# Nanobody design against thioredoxin

The target is thioredoxin from Eubacteriales.

Target sequence: MKLSSKEQFDALLAGNKPVVVDFFATWCGPCKMFAPTFEAAAEKHDDIEFLKVDVDEFEDLAVSLGISYVPTIMLFKGGEKIDYFVGPKKEEDFEAFLKQAL

Starting nanobody, numbered sequentially along the chain: QVQLQESGGGLVQPGGSLRLSCAASGLTRSNRNLGWFRQAPGKEREFVAMIVPVNDSTDYADSVKGRFTISRDNGKNTVYLQMDSLKPEDTAVYYCAAFRFIAYDNGEVSGDDSWGQGTQVTVSS

Co-folded model of the target and the binder:
Amino acid sequence: MKLSSKEQFDALLAGNKPVVVDFFATWCGPCKMFAPTFEAAAEKHDDIEFLKVDVDEFEDLAVSLGISYVPTIMLFKGGEKIDYFVGPKKEEDFEAFLKQAL
Amino acid sequence: QVQLQESGGGLVQPGGSLRLSCAASGLTRSNRNLGWFRQAPGKEREFVAMIVPVNDSTDYADSVKGRFTISRDNGKNTVYLQMDSLKPEDTAVYYCAAFRFIAYDNGEVSGDDSWGQGTQVTVSS
């Protein structure tokens, strides 16, 4: 799901499920390479909230989280960031990353 | 309107040093990374170094780590690139840039970010 408001972001983090966020930009080649892997994992894991954030639409949010590189993928549990990575990952590496929240 | 002006380029022998400067105007520093890119003739522009204004953290291309140091002047809109142990491979036009985000691996930035005119660095072999 693509983020539509800062309030939506806050509400998702306050929820009961872990949240994984793909911070991306539309001009970013590596972001486009990773998108299918992120979206495929979203179809497999109904126990994790999958969120996409366009950094150009939500610049202040992205900057407040210390983001300079795209894509940056952040994993939240209990409303707190528990891990992140930069750049695309293969499916098996991304699945291992997600298991940290389960 | 953001304007960036590079200076300090020149001709230097291998193993030598140069210090580039970039004066920025019209820029809010809290929302922009400052950095250096370079382009050799016939090659694509590549990332060299950046400094993140929120915490002054720095990052470098692997090809320049340990040899180049980026810094900025507190209280002024000036960023510096200290280039030590220069090699012929460092020959390029060096551009200062102000940008919000950068793509991992290839150094792409948004097309509406701000760039300087460039300064030539030549390392003669």
């Amino acid at each position: 799901m693509k983020l539509s408001s800062k309030e939506q972001f806050d509400a998702l983090l306050a929820g009961n499920k872990p949240v994984v966020v793909d911070f991306f930009a539309t001009w970013c080649g590596p972001c486009k390479m990773f998108a299918p892997t992120f979206e495929a994992a979203a179809e497999k894991h109904d126990d994790i909230e999958f969120l996409k954030v366009d950094v150009d639409e939500f610049e202040d949010l992205a900057v407040s989280l210390g983001i300079s590189y795209v894509p940056t993928i952040m994993l939240f549990k209990g409303g707190e960031k528990i891990d992140y990575f930069v750049g695309p990952k293969k499916e098996e590496d991304f699945e291992a990353f997600l298991k940290q929240a389960l | 309107q953001v304007q960036l002006q590079e200076s300090g380029g020149g001709l230097v022998q291998p193993g030598g040093s140069l210090r580039l400067s970039c004066a920025a105007s019209g820029l809010t520093r809290s929302n922009r990374n400052l950095g250096w890119f370079r382009q050799a003739p016939g090659k694509e522009r590549e990332f060299v170094a950046m400094i993140v204004p929120v915490n002054d953290s720095t990052d470098y291309a692997d090809s320049v780590k340990g040899r180049f140091t980026i810094s900025r002047d507190n209280g002024k809109n000036t960023v510096y690139l200290q280039m030590d142990s220069l090699k012929p491979e460092d020959t390029a036009v060096y551009y200062c840039a102000a940008f919000r985000f950068i793509a991992y691996d290839n150094g792409e930035v948004s097309g509406d970010d701000s760039w300087g005119q460039g300064t030539q660095v030549t390392v003669s072999s």

All structures and binding effects described here are computed predictions, not measurements.

## CDR3 along target W27 and S68 to V70

The first variant replaces I with Y at binder position 102, in CDR3. In summary, the prediction is a setback. I102 forms backbone-to-backbone hydrogen bonds with target S68 and V70 and rests against target Y69. Y102 keeps all of these, so the contacts do not explain the loss, though the bulky ring may fit less comfortably here. The starting design remains the parent sequence, the best so far and the one on which the next variant is built.

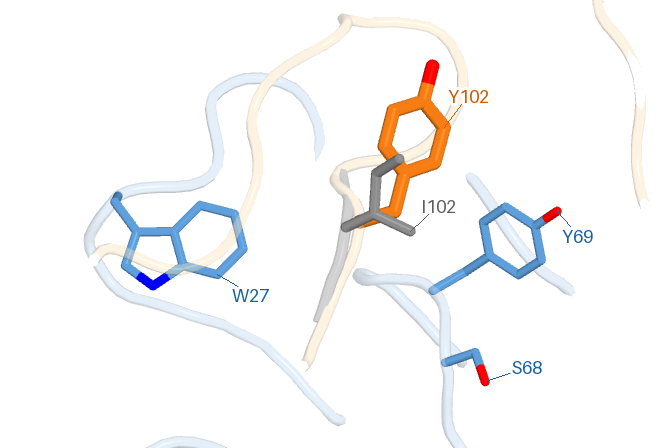
I to Y at position 102 near target W27, S68 and Y69, with the old side chain in gray, the new one in orange and target residues in blue. The close-ups each come from a single predicted structure, whose polar contacts are dashed; the discussion ignores those that don't recur across predictions.

F to P at position 101 on the binder takes predicted binding down relative to the parent sequence. F101 sits in a largely hydrophobic pocket formed by target W27, V55, E59, A62, I67 and S68. With proline, the complex cannot be modelled reliably, so the new contacts are unknown. Proline probably fills little of the space the ring leaves, and it also restricts the loop's backbone. F101 stays.

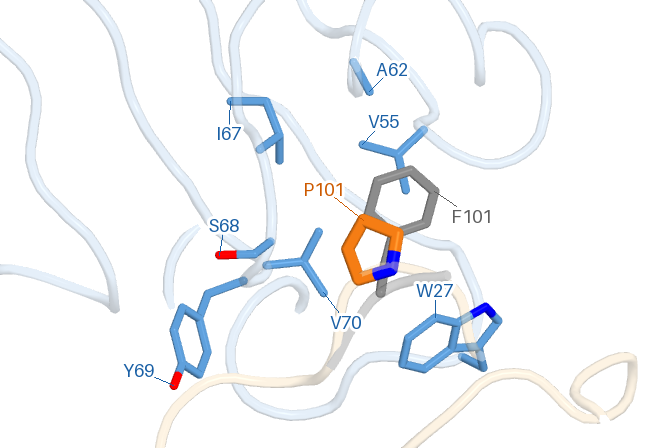
F to P at position 101, with target W27, V55, A62 and I67 to V70.

With the parent sequence as the baseline, I to Q at position 102 together with S to R at position 110 lowers predicted affinity. Q102 retains the contacts of isoleucine. R110 still touches target W27, as serine does, and adds salt bridges to target D56 and E59, while binder A103 gains contact with target P30. The cost of a polar amide beside target Y69 may outweigh these gains, but neither replacement is tested alone. Both are dropped.

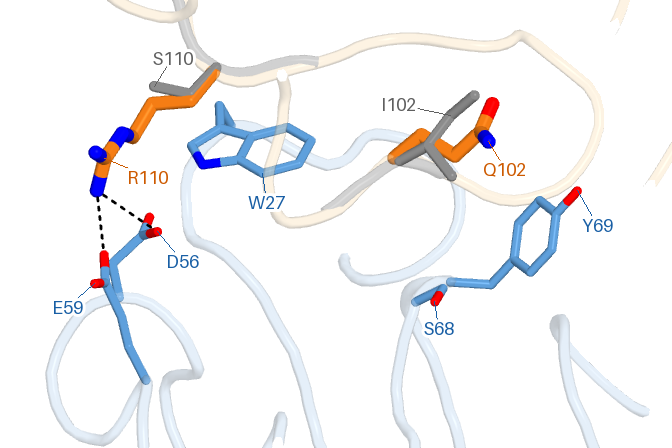
I to Q at position 102 and S to R at position 110, with target W27, D56, E59, S68 and Y69.

Where E is replaced by K at position 108, the binder's predicted affinity is essentially preserved. E108 lies against target W27 and hydrogen bonds to the backbone of target G29. Lysine keeps only the W27 contact, while binder S30 gains a hydrogen bond to target E59. Either long side chain can apparently lean on the tryptophan, whatever its charge. The parent sequence keeps E108.

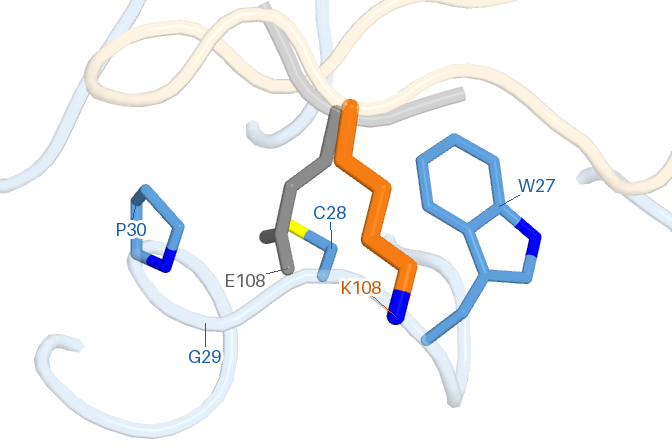
E to K at position 108, with target W27, C28, G29 and P30.

## CDR1 and the middle of CDR3

For R to F at position 29, in CDR1, the predicted result is a setback. Neither residue makes lasting contact with the target, but the interface shifts elsewhere. Binder N33 and V52 come against target S68, and binder V54 against target G66. Meanwhile target Y69 loses its packing with binder M50 and its hydrogen bond with binder D59, and binder R100 no longer packs against target E59. The effect seems indirect, perhaps through the way the loops sit, and R29 is retained.

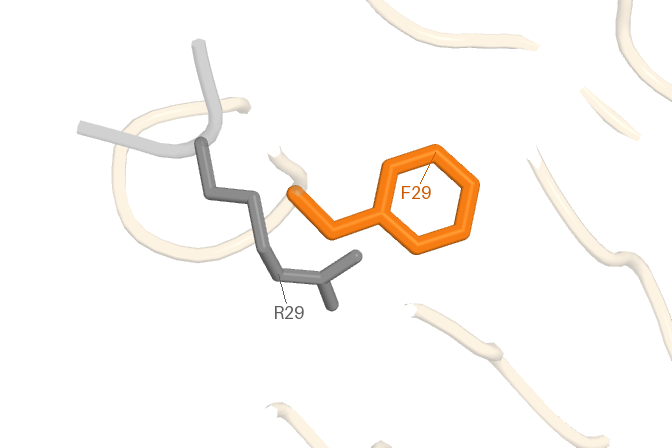
R to F at position 29, with the old binder laid onto the new pose and no target residue near enough to draw.

I to R at position 102 on the binder sends predicted binding far below that of the parent sequence. No dependable model of the complex emerges, so it is unclear whether the backbone bonds to target S68 and V70 survive. A plausible cause is that a charged group is costly to strip of water where the two backbones meet, beside the ring of target Y69. The replacement is discarded.

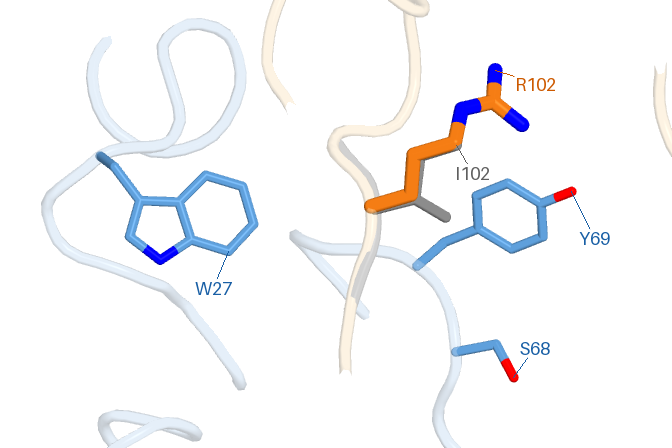
I to R at position 102, with target W27, S68 and Y69.

Against the parent sequence, I to F at position 102 lowers modelled affinity. Like isoleucine, F102 bonds through its backbone to target S68 and V70 and touches target Y69. Phenylalanine is tyrosine without the hydroxyl, and both lose ground here, which suggests that the rigid aromatic ring is the difficulty. The parent sequence is unchanged.

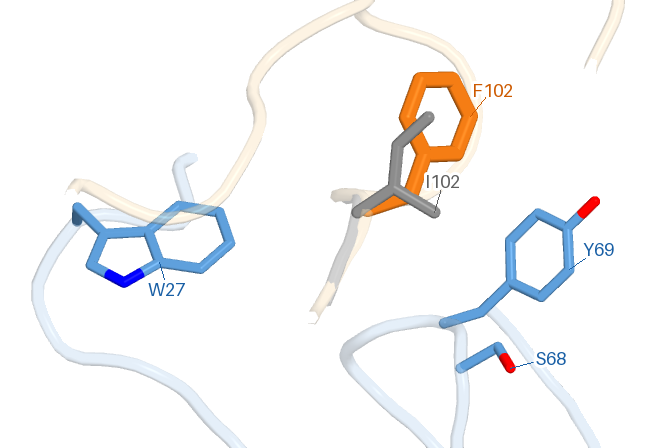
I to F at position 102, with target W27, S68 and Y69.

Where R is replaced by I at position 100, computed affinity holds about level. R100 both packs against target E59 and forms a salt bridge with it, whereas isoleucine keeps only the packing. The salt bridge therefore seems to add little on balance, as is common for charge pairs that compete with water. With no clear gain, R100 stays.

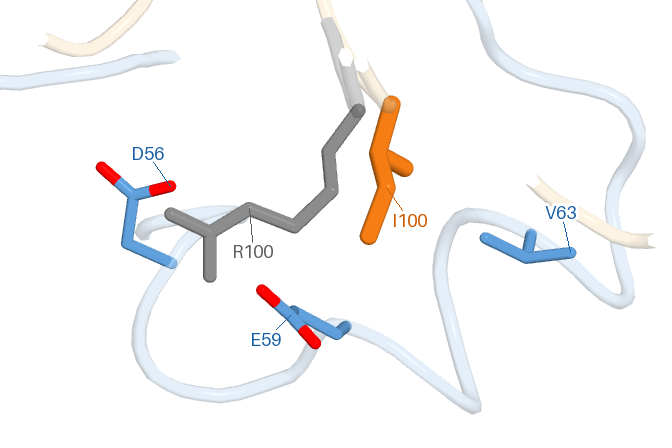
R to I at position 100, with target D56, E59 and V63.

The prediction for I to Y at position 102 combined with Y to L at position 104 is a setback. In the parent sequence, Y104 continues the backbone pairing with target V70 and lies over target V86 and G87. The variant cannot be placed on the target with any certainty. Since Y102 is already unfavorable alone, this says little about leucine at 104. Neither replacement is kept.

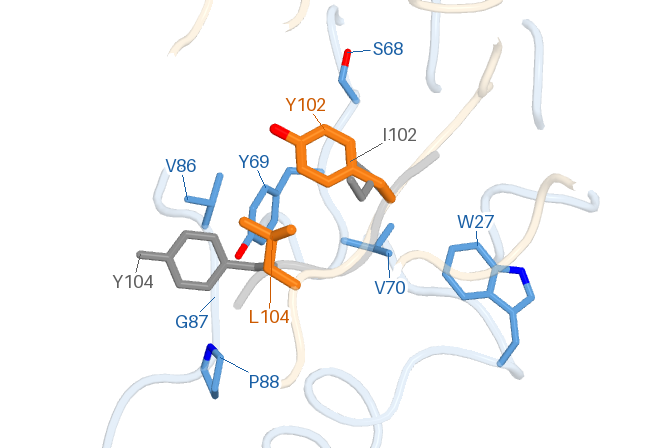
I to Y at position 102 and Y to L at position 104, with target W27, S68 to V70 and V86 to P88.

## CDR2, CDR3 and the pocket at target V55

V to T at position 52 and D to Y at position 105, made together on the binder, bring predicted binding up relative to the parent sequence. In CDR2, V52 only grazes target S68, whereas T52 settles against S68 and Y69. In CDR3, D105 has no stable partner, whereas Y105 lies on target P30, M33 and P88, a nonpolar patch well suited to an aromatic ring.

Elsewhere, binder R29 reaches target V63, and binder S30 touches and hydrogen bonds to target E59. Binder M50, R100 and F101 lose packing against target Y69, E59 and S68, respectively. Covering the nonpolar patch is a reasonable explanation for the gain, but its share cannot be separated from that of T52. Both replacements enter the parent sequence.

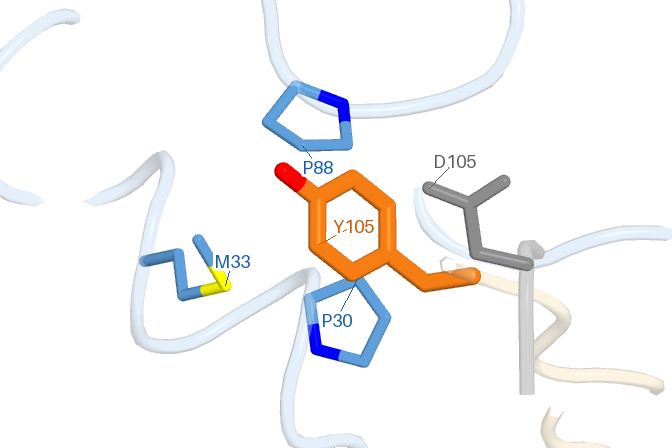
D to Y at position 105, with target P30, M33 and P88.

With this new parent sequence as the baseline, F to Y at position 101 lowers predicted affinity. The ring stays among target W27, V55, A62 and I67, but trades contact with E59 for S68 and V70. Binder R29 and S30 lose their new contacts, while binder M50, R100 and Y104 gain some packing. The likely problem is a polar hydroxyl pushed into a mostly nonpolar pocket. F101 is retained.

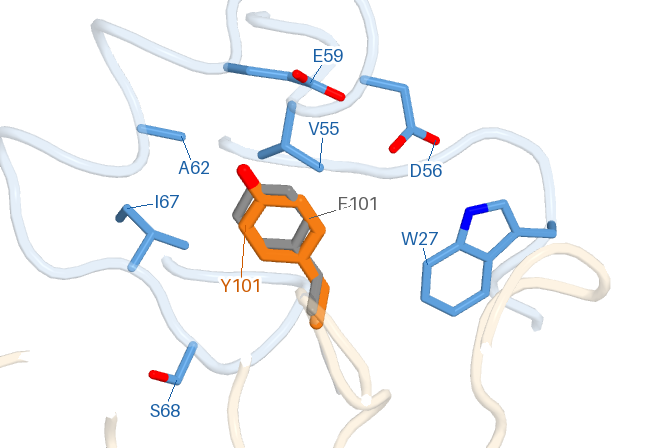
F to Y at position 101, with target W27, V55, E59, A62, I67 and S68.

Where F to L at position 101 and Y to F at position 105 are made together, expected affinity slips. L101 touches target W27, V55, I67 and S68 but no longer reaches E59 or A62. F105 only brushes target P30 and leaves M33 and P88. CDR1 also rearranges, with binder R29 taking over from S30 at target E59. Both replaced sites seem less well packed, so either could be responsible, and neither change is carried forward.

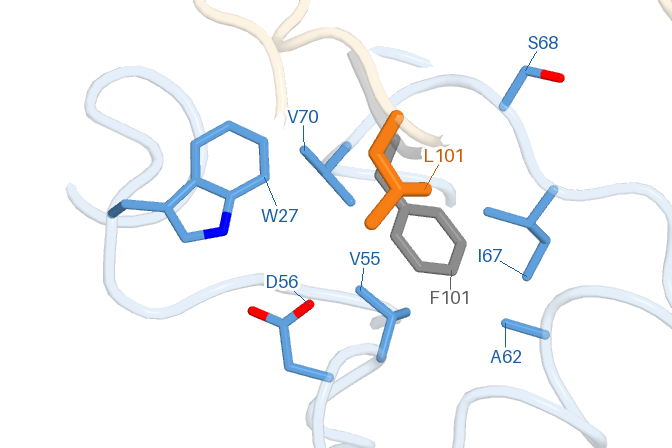
F to L at position 101, with target W27, V55, A62, I67, S68 and V70.

## CDR1 and CDR2 beside target E59, S68 and Y69

For R to Y at position 32, the computed outcome is a setback. Neither side chain holds a steady contact with the target. Nearby, binder S30 loses its hydrogen bond and packing with target E59, binder R29 forms a salt bridge to that residue, and binder N31 meets target V63. R32 may help set the shape of CDR1, although these exchanges give no clear reason for the loss. It stays in the parent sequence.

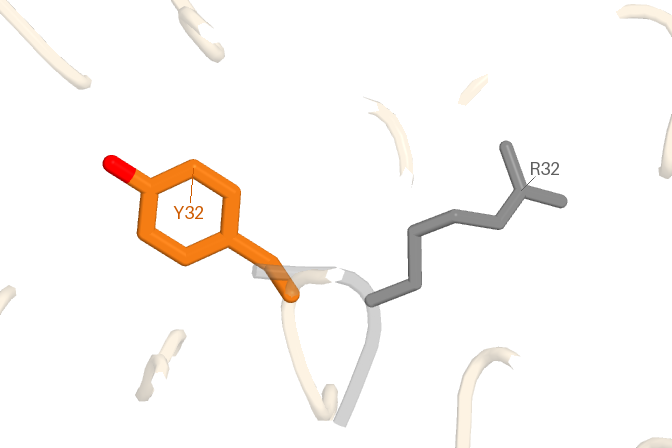
R to Y at position 32, with no target residue near enough to draw.

N to W at position 33 and D to M at position 59 on the binder leave predicted binding roughly flat relative to the parent sequence. N33 touches and hydrogen bonds to target S68. W33 bonds to the S68 backbone and extends its packing to target Y69, while M59 gives up the hydrogen bond that aspartate makes to Y69. Binder R29 and S30 lose contacts, and binder R100, F101 and D112 gain some. Gains and losses may simply cancel, and the pair is not adopted.

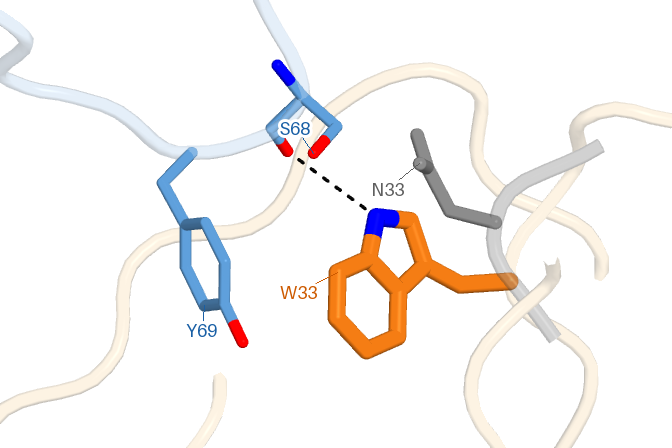
N to W at position 33, with target S68 and Y69.

## The CDR3 core and neighboring CDR1

Taking the parent sequence as the baseline, I to M at position 102 raises predicted affinity. Methionine preserves the backbone bonds to target S68 and V70 and the contact with Y69, and it adds packing against S68. Binder Y104 also gains contact with target V86, and binder V109 with target Y69. A flexible, unbranched, nonpolar chain can probably follow this surface more closely than branched isoleucine or a stiff ring, without the polarity of glutamine or arginine. M102 joins the parent sequence.

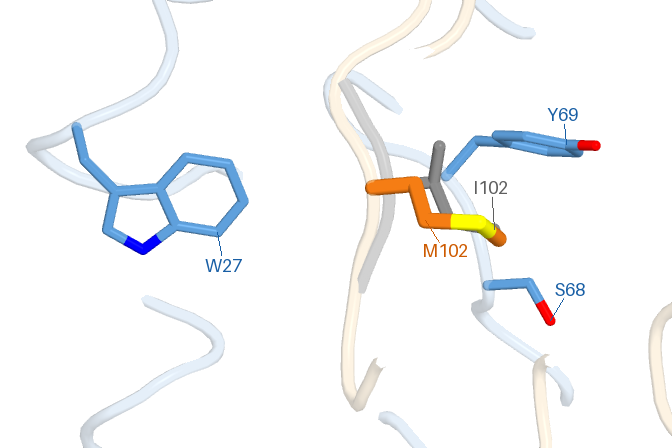
I to M at position 102, with target W27, S68 and Y69.

Where F to Y at position 101 is made again, now beside M102, predicted affinity falls steeply. Y101 hydrogen bonds to the backbone of target V55 and touches S68, but loses E59. Binder N33 and T52 lose packing against target S68, and binder V54 leaves target G66, although binder Y104 and S110 gain contacts. Accommodating the hydroxyl appears to disturb the other loops by more than a hydrogen bond repays. The parent sequence keeps F101.

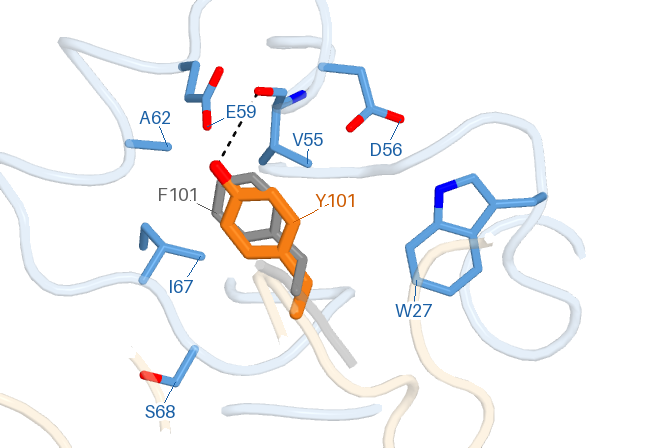
F to Y at position 101, with target W27, V55, D56, E59, A62, I67 and S68.

For N to L at position 31, the prediction is an improvement. Neither residue has a persistent contact with the target, and the only change elsewhere is that binder V54 stops touching target G66. The contacts do not explain the gain, though an effect on the conformation of CDR1 is possible. L31 is carried forward.

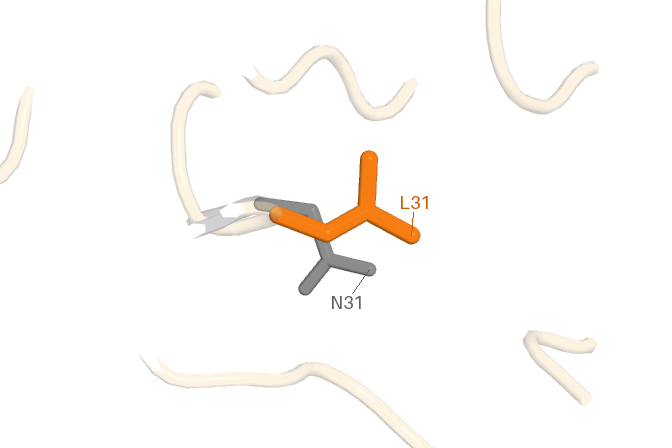
N to L at position 31, with no target residue near enough to draw.

## The whole interface

The best design overall carries N to L at position 31, V to T at position 52, I to M at position 102 and D to Y at position 105. It is predicted to bind far better than the starting nanobody, and its interface is modelled with confidence.

Final sequence: QVQLQESGGGLVQPGGSLRLSCAASGLTRSLRNLGWFRQAPGKEREFVAMITPVNDSTDYADSVKGRFTISRDNGKNTVYLQMDSLKPEDTAVYYCAAFRFMAYYNGEVSGDDSWGQGTQVTVSS

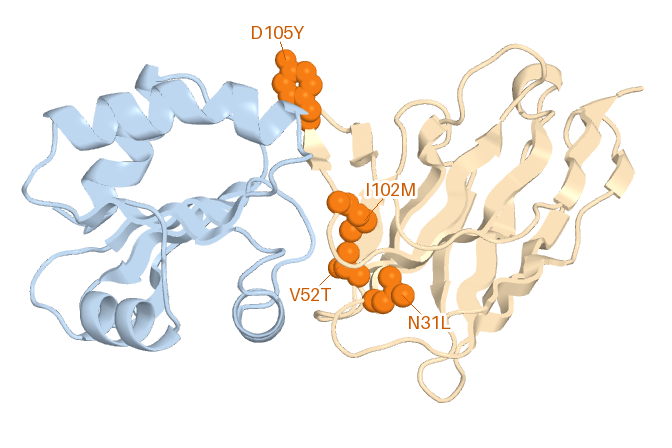
The whole final complex, with the target in pale blue, the binder in pale orange and side chains that differ from the start as orange spheres.

The predictions favor a binder whose CDR3 pairs its backbone with target S68 and V70, through positions 102 and 104, and surrounds that pairing with closely fitted nonpolar side chains. Position 101 does best with phenylalanine, in the pocket lined by target W27, V55, A62 and I67. Position 102 does best with methionine, against target S68 and Y69. Binder Y104 covers target Y69 and V86. Tyrosine at 105, over target P30, M33 and P88, is favored jointly with threonine at 52, beside target S68 and Y69.

Polar contacts surround this core: binder S30, N33 and D59 hydrogen bond to target E59, S68 and Y69, respectively, and binder R100 forms salt bridges with target D56 and E59. The periphery looks more tolerant, since isoleucine at 100, lysine at 108 and the paired changes at 33 and 59 barely alter predicted binding. CDR1 matters even where it does not touch the target, with leucine favored at 31 and arginine preferred to the aromatic residues tried at 29 and 32.

The predictions argue against proline or tyrosine at 101, and against aromatic rings or arginine at 102. Leucine at 101 and glutamine at 102 are also suspect, though each appears only alongside another replacement. An added salt bridge or hydrogen bond is not expected to help if it comes at the expense of the fit at these core positions.